Notebook on a three-helix minibinder against a Streptomyces monooxygenase-family protein

The target is an antibiotic biosynthesis monooxygenase family protein from Streptomyces, and the sequence used may be one domain of it. All the structures and effects below are computed by a predictive model, not measured, and real binding may differ.

Target sequence: MAVFTTVRTEDQSGYSETNARMEDLVKGVPGYLGMDHAQTPGGLGITVGYFRDADALTRWRTDAEHRAAQQRGRDEWYQSYTLHVAKVERRSGFTREFAKADVPESPAVD

Starting minibinder, 68 residues: SNNISPAELTEKLLALLERLRGRDLSKEEFKRRFRRYLRENGIELDEAFIEKLANVFWRAYERFYRNH

The two are predicted to dock like this:
């Protein structure tokens, strides 16, 4: 999971078009799982991108068009930004299929 | 109005997800804890933004933390 936190500048000319291209481009990255974002009118924004593993995230981060868009962002659209990479650990475990019963309920914690 | 840096906000929200890992919270329960966590940490944000963030972090929680 990658968390991209930004403060935008006052001039956002061309941002919407470039962002639309990046959203289309990222859908073609093997291991891309989705993206969410929240933006304030005051320029603070958070984008959460989901990737299956570190290799999938690296494929996206090293894409030439994406790197060019990021450079344009540094030049024009972002006052500041941070990137946090949170490793979503794949949990190891065993689950035995229940014998013709309904899907198990959540544990009763009363 | 914004009293927290972008980096600190992200770090605290990721810490919340880890703290709630493996708990079987409903969306409503998660969002109540999310908002309480912001208050307890003195984080002041625009209400419309808080609502959007809560939904974004609920989806992250549901996908990767709730039953993992």

The starting design lays helix 1 and helix 3 against the target, mostly over its strands. From helix 1, Pro6 rests on target Thr5 and Leu44, Thr10 meets Val3 and His84 and hydrogen-bonds to Thr5, and Glu11 and Leu14 lie against His84. From helix 3, Phe49 covers Ala38, Gln39, Thr40 and Leu44, while Leu53 sits on Ile46. Val56 touches Asp36 and Val48, and Arg59 forms a salt bridge with Asp36. Ala60 lies close to target Tyr50, with a hydrogen bond from its own backbone. Arg63 and Phe64 also meet Tyr50, Phe64 reaches Val88, and Tyr65 rests on Met1. His68, in the tail, touches Arg91.

The first mutant is Phe49Tyr+Ala60Gln, both on helix 3. It scores far below the starting design, a large predicted loss, so the start remains the current lead. Before the change, Phe49 fills a mostly greasy patch and Ala60 fits closely against target Tyr50. The model gives no reliable placement for the new side chains, so their contacts can't be read. Both replacements add polar groups where small or greasy ones sat, which may be the trouble, but the pair can't say which one matters.

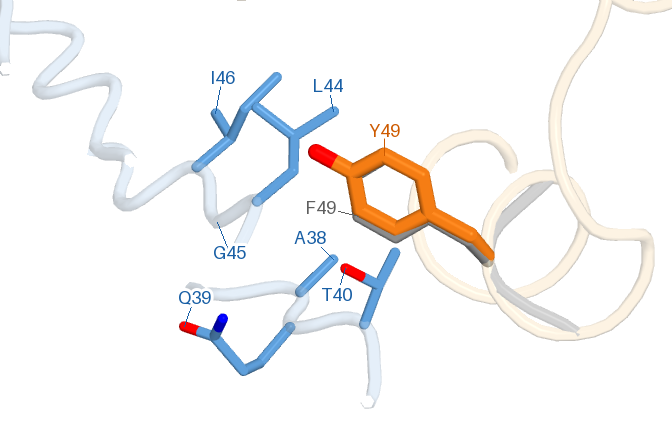
Close-up of Phe49Tyr, laid onto the earlier design's pose, with the old side chain gray, the new one orange and target residues including Ala38, Gln39, Thr40 and Leu44 blue. Each close-up shows one of several predicted models, with close polar atoms joined by dashes; some don't hold up in repeat predictions, and the text doesn't count them.

Next comes Tyr65Lys, near the end of helix 3. Predicted binding is about unchanged, and the replacement is not kept. Tyr65 rests on target Met1; Lys65 has no lasting contact with the target, and neighboring Phe64 loses its touch on Tyr50. With so little change in the score, the Met1 contact seems to contribute little here.

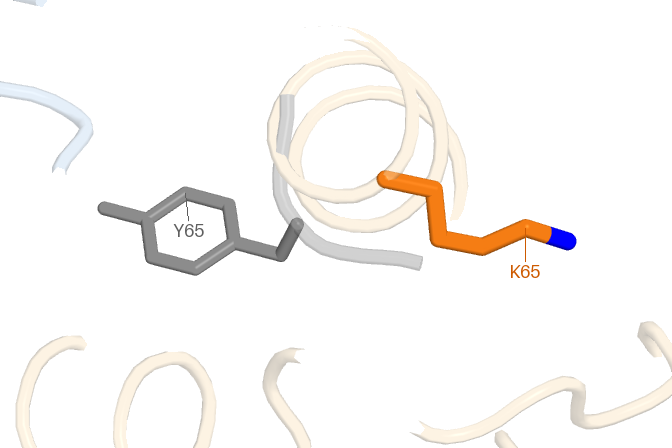
Close-up of Tyr65Lys, with the old binder laid onto the new pose and no target residue near enough to be drawn.

Lys52Gln changes a helix 3 residue that only grazes target Ala38 and Gln39. This mutant is predicted to bind more tightly and becomes the current lead. Gln52 now lies against Ala38, and its side chain hydrogen-bonds to the backbone of Gln39. Glutamine is uncharged and can pair with a backbone, which probably suits this strand better than a lysine whose charge has no partner here.

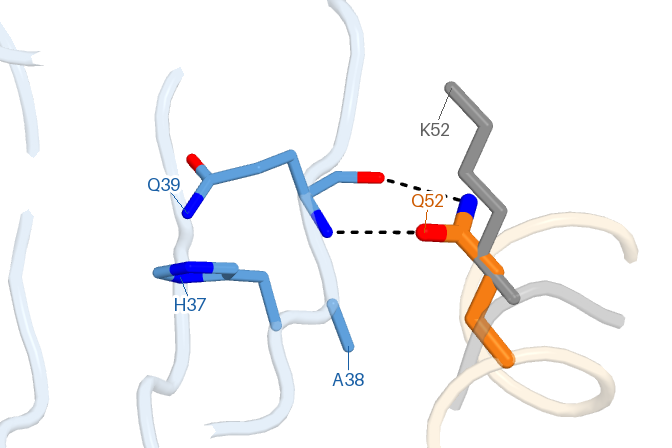
Close-up of Lys52Gln, with target His37, Ala38 and Gln39.

Asp46Pro+Ala48Gly falls where the loop runs into helix 3. The pair scores above the current lead and replaces it. None of the four side chains, old or new, has a steady contact with the target, so the interface doesn't explain the gain. Proline stiffens a backbone and glycine loosens it, so the effect may come through the binder's own shape; the two replacements aren't separated.

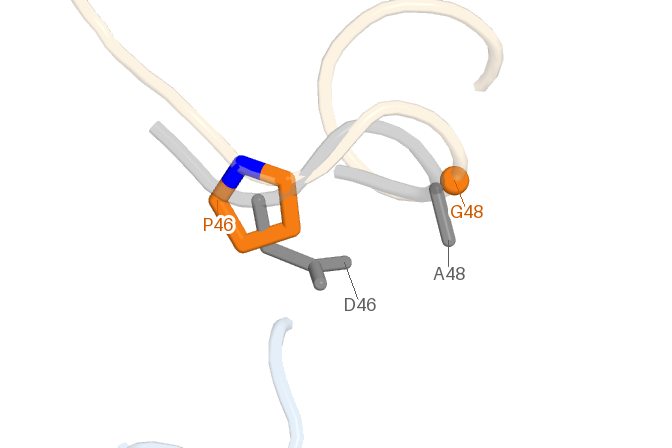
Close-up of Asp46Pro and Ala48Gly, with no target residue near enough to be drawn.

On helix 1, the next mutant is Thr10Gln+Glu11Leu. It is predicted to bind more weakly, and the lead stays. Gln10 actually gains contacts: it keeps the hydrogen bond to target Thr5, adds others to the backbone of Val3 and Thr82, and touches all three as well as His84. Leu11, by contrast, loses Glu11's place against His84. Losing a polar, acidic partner for the histidine may outweigh what Gln10 adds, though the pair leaves that open.

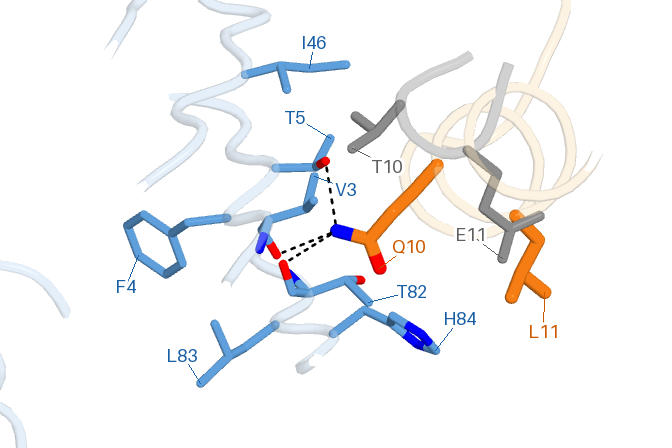
Close-up of Thr10Gln and Glu11Leu, with target residues including Val3, Thr5, Thr82 and His84.

Leu9Tyr, one position earlier on helix 1, gives a predicted loss and isn't carried forward. Leu9 only brushes target Leu44 and Ile46, while Tyr9 settles on Thr5. Around it, Pro6 trades Leu44 for Thr5, Leu53 loses Ala38, and Phe49 and Phe57 pick up Gly45 and Ile46. The bulkier ring probably disturbs its neighbors more than its new contact repays.

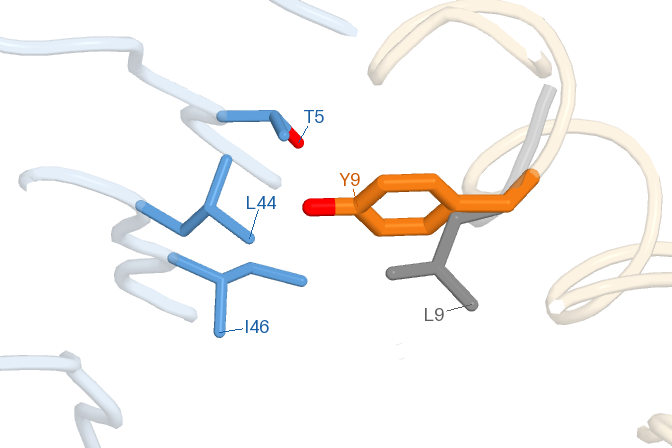
Close-up of Leu9Tyr, with target Thr5, Leu44 and Ile46.

Phe49Tyr is now tried alone. Predicted binding is greatly reduced, and the lead is unchanged. In the lead, Phe49 lies on target Ala38, Gln39, Thr40, Leu44 and Ile46; Tyr49 keeps all but Ile46. Leu14 also comes away from His84, though Pro6 and Arg63 each gain a contact. Since the ring stays in nearly the same place, the added hydroxyl is the likely problem, a polar group in a mostly greasy spot.

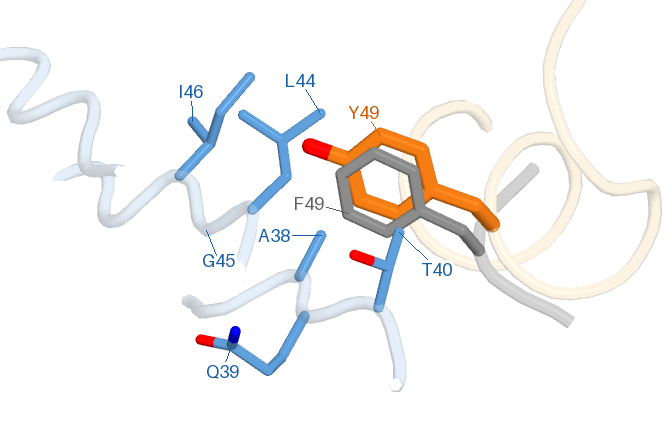
Close-up of Phe49Tyr in the current lead, with target residues including Ala38, Gln39, Thr40, Leu44 and Ile46.

Ala60Leu tests the other helix 3 position from the first mutant, this time with a greasy side chain. It scores far below the lead and is dropped. Ala60 sits against target Tyr50, where its backbone also makes a hydrogen bond. No dependable placement is predicted for Leu60. Leucine is much larger than alanine, so the likeliest reading is that there isn't room for it.

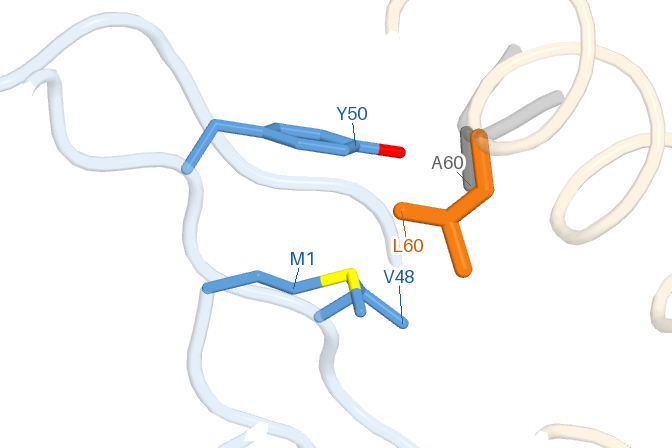
Close-up of Ala60Leu, with target Met1, Val48 and Tyr50.

Leu53Gln is also on helix 3, one turn along from Phe49. The mutant is predicted to bind much more weakly, and the lead holds. Leu53 lies on target Ala38 and Ile46, two greasy residues, and Gln53 has no trustworthy predicted placement there. A polar side chain probably pays a price for being buried against such neighbors.

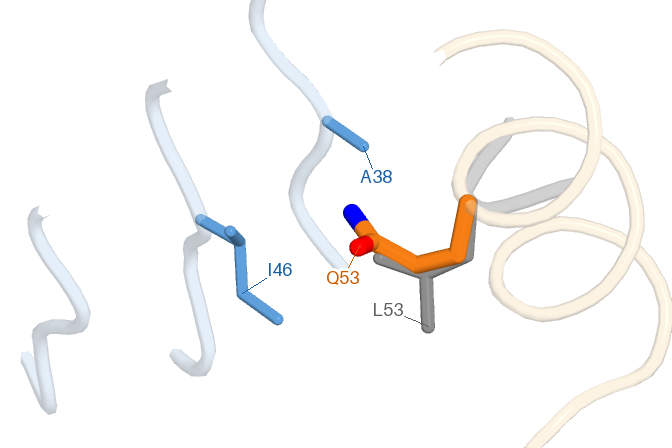
Close-up of Leu53Gln, with target Ala38 and Ile46.

With Phe64Val, near the end of helix 3, there is a predicted gain, and the mutant becomes the current lead. Phe64 touches target Tyr50 and Val88. Val64 keeps both and adds Met1, while Ala60 also reaches Met1 and Phe57 reaches Ile46. The smaller side chain stays greasy and may let the helix sit closer.

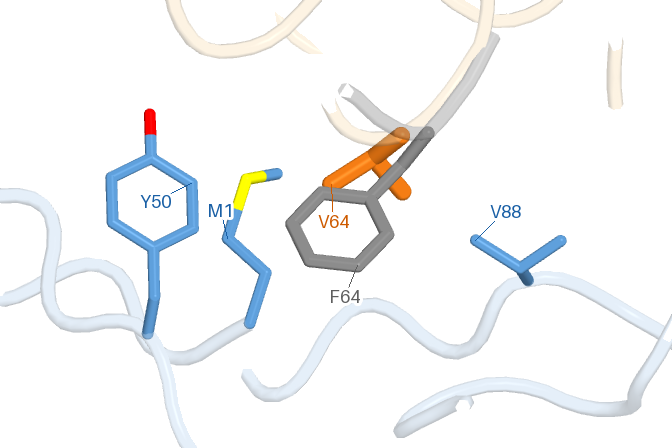
Close-up of Phe64Val, with target Met1, Tyr50 and Val88.

Pro6Gln alters a residue near the start of helix 1. It brings a large predicted loss, and the lead is kept. Pro6 rests on target Val7 and Leu44. Gln6 holds on to Val7, touches Thr5 and gains a hydrogen bond to Ser80, but gives up Leu44, and Ala60 loses Met1. The new hydrogen bond doesn't appear to make up for replacing a compact, rigid, greasy residue with a flexible polar one.

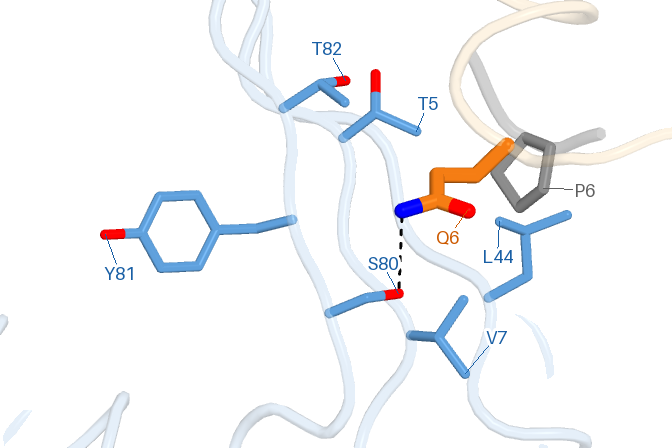
Close-up of Pro6Gln, with target residues including Thr5, Val7, Leu44 and Ser80.

Glu11Ala+Val64Met joins a helix 1 replacement to one on helix 3. The mutant scores below the lead and is set aside. Glu11 both touches and hydrogen-bonds to target His84, whereas Ala11 reaches nothing steadily. Met64 keeps Val64's contacts with Met1, Tyr50 and Val88, but Ala60 loses Met1. The missing partner for His84 is a plausible cause, though methionine's extra length could contribute too.

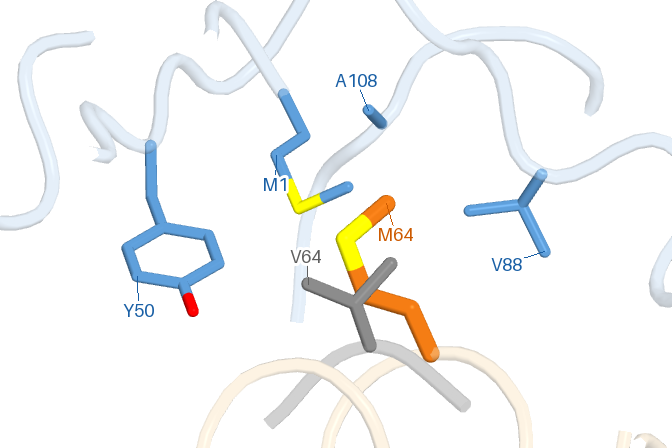
Close-up of Val64Met, with target Met1, Tyr50, Val88 and Ala108.

Leu17Tyr sits farther along helix 1. Predicted binding is much reduced, and the lead stands. Both Leu17 and Tyr17 merely graze target Met1, and the one other shift is Pro6 exchanging Leu44 for Thr5. These contacts hardly account for so large a drop. Tyrosine is bigger and more polar than leucine, so it may upset the packing inside the binder, but that is a guess.

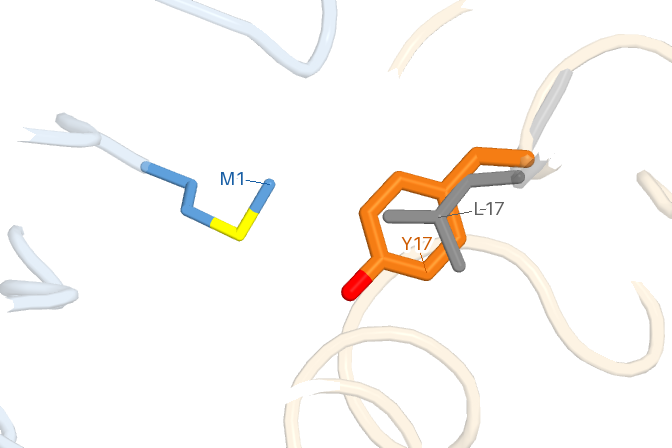
Close-up of Leu17Tyr, with the old binder laid onto the new pose and target Met1 shown.

Leu9Glu+Arg59Ser changes both contacting helices at once. It is predicted to bind far more weakly, so neither replacement is kept. Glu9 loses Leu9's light touch on target Leu44 and Ile46. Ser59 still hydrogen-bonds to Asp36, but the salt bridge made by Arg59 is gone. The whole binder shifts, and Pro6, Thr10 and Leu53 each lose a contact. Adding a negative charge at 9 and removing a positive one opposite Asp36 could both hurt; their shares can't be told apart.

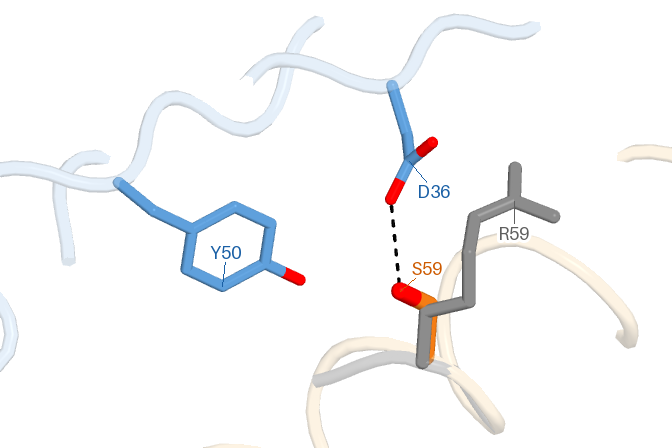
Close-up of Arg59Ser, with the old binder laid onto the new pose and target Asp36 and Tyr50 shown.

Gln52Tyr returns to the helix 3 position where glutamine replaced lysine. The result is a large predicted loss, and Gln52 stays. Tyr52 only skims target Ala38, and the hydrogen bond to the backbone of Gln39 disappears. The bulky ring seems a poor substitute for glutamine's slimmer polar side chain.

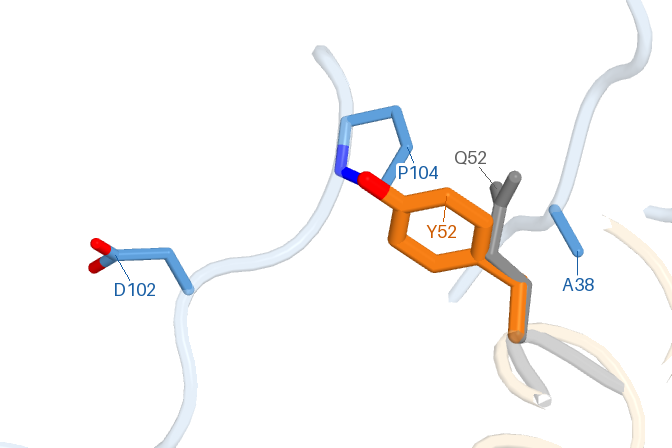
Close-up of Gln52Tyr, with the old binder laid onto the new pose and target Ala38, Asp102 and Pro104 shown.

Phe49Ala strips the ring from position 49. This mutant scores below the lead, though the drop is less severe than with tyrosine, and Phe49 is retained. Ala49 touches only target Thr40, having lost Ala38, Gln39 and Leu44. The binder shifts, Gln52 leaves Ala38, and Val56 swaps Val48 for Ala38. Alanine is greasy but probably too small to fill the space.

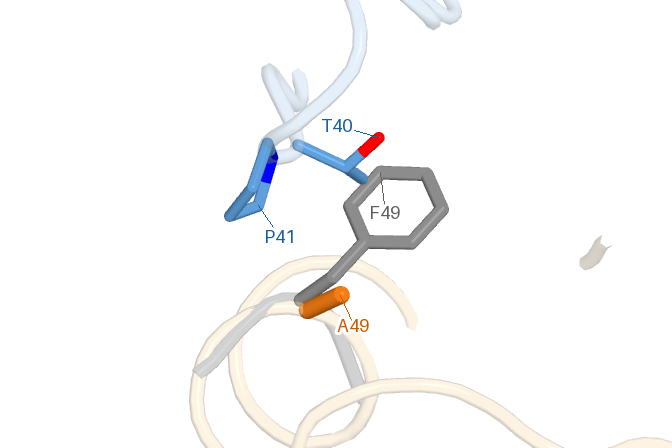
Close-up of Phe49Ala, with the old binder laid onto the new pose and target Thr40 and Pro41 shown.

Glu11Arg reverses the charge at position 11 on helix 1. It gives a predicted loss, and the lead stays as it is. Glu11's hydrogen bond to target His84 is gone, and Arg11 only grazes that residue. A positive side chain is likely a worse partner for histidine, which can itself carry positive charge.

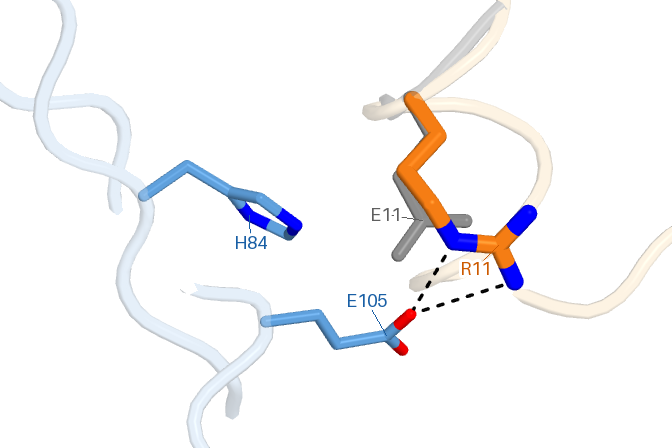
Close-up of Glu11Arg, with the old binder laid onto the new pose and target His84 and Glu105 shown.

The best design overall is therefore the one carrying Lys52Gln, Asp46Pro, Ala48Gly and Phe64Val, and it is predicted to bind far more tightly than the start.

Final sequence: SNNISPAELTEKLLALLERLRGRDLSKEEFKRRFRRYLRENGIELPEGFIEQLANVFWRAYERVYRNH

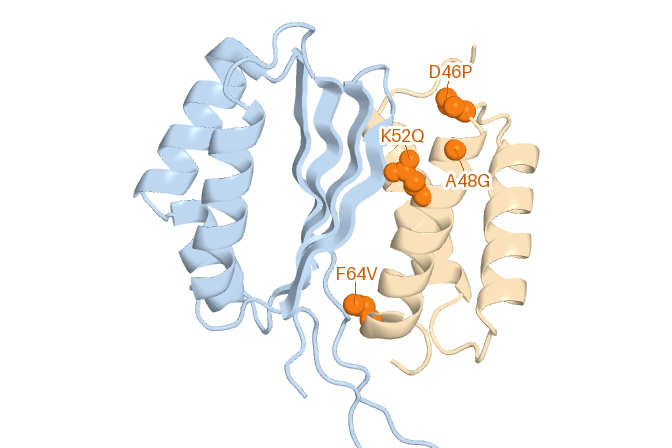
The whole final complex, with the target pale blue, the binder pale orange and the side chains that differ from the start shown as orange spheres.

For this target, the predictions favor a greasy, closely fitted core on helix 3, with a few well-placed polar contacts around it. Position 49 wants phenylalanine over target Ala38, Gln39, Thr40 and Leu44: alanine gives up too much, and tyrosine does worse still. Leu53 should stay greasy against Ala38 and Ile46. Position 60 should stay small beside Tyr50, since leucine fares badly alone and glutamine does so in a pair. At 64, valine is favored over phenylalanine, while methionine has been tried only alongside another change.

Polar groups pay where they have a partner. Gln52 suits the backbone of Gln39 better than lysine or tyrosine does. Glu11 suits His84: arginine is worse on its own, and leucine and alanine appear in weaker pairs. Arg59 looks well matched to Asp36, but it has been replaced only together with Leu9. On helix 1, Pro6 is preferred to glutamine, and Leu9 and Leu17 to tyrosine. Position 65 appears tolerant, and Pro46 with Gly48 helps as a pair for reasons the contacts don't show. What to avoid is bulk beside Tyr50, polar groups in the greasy core, and the assumption that more contacts or a new hydrogen bond must mean tighter predicted binding.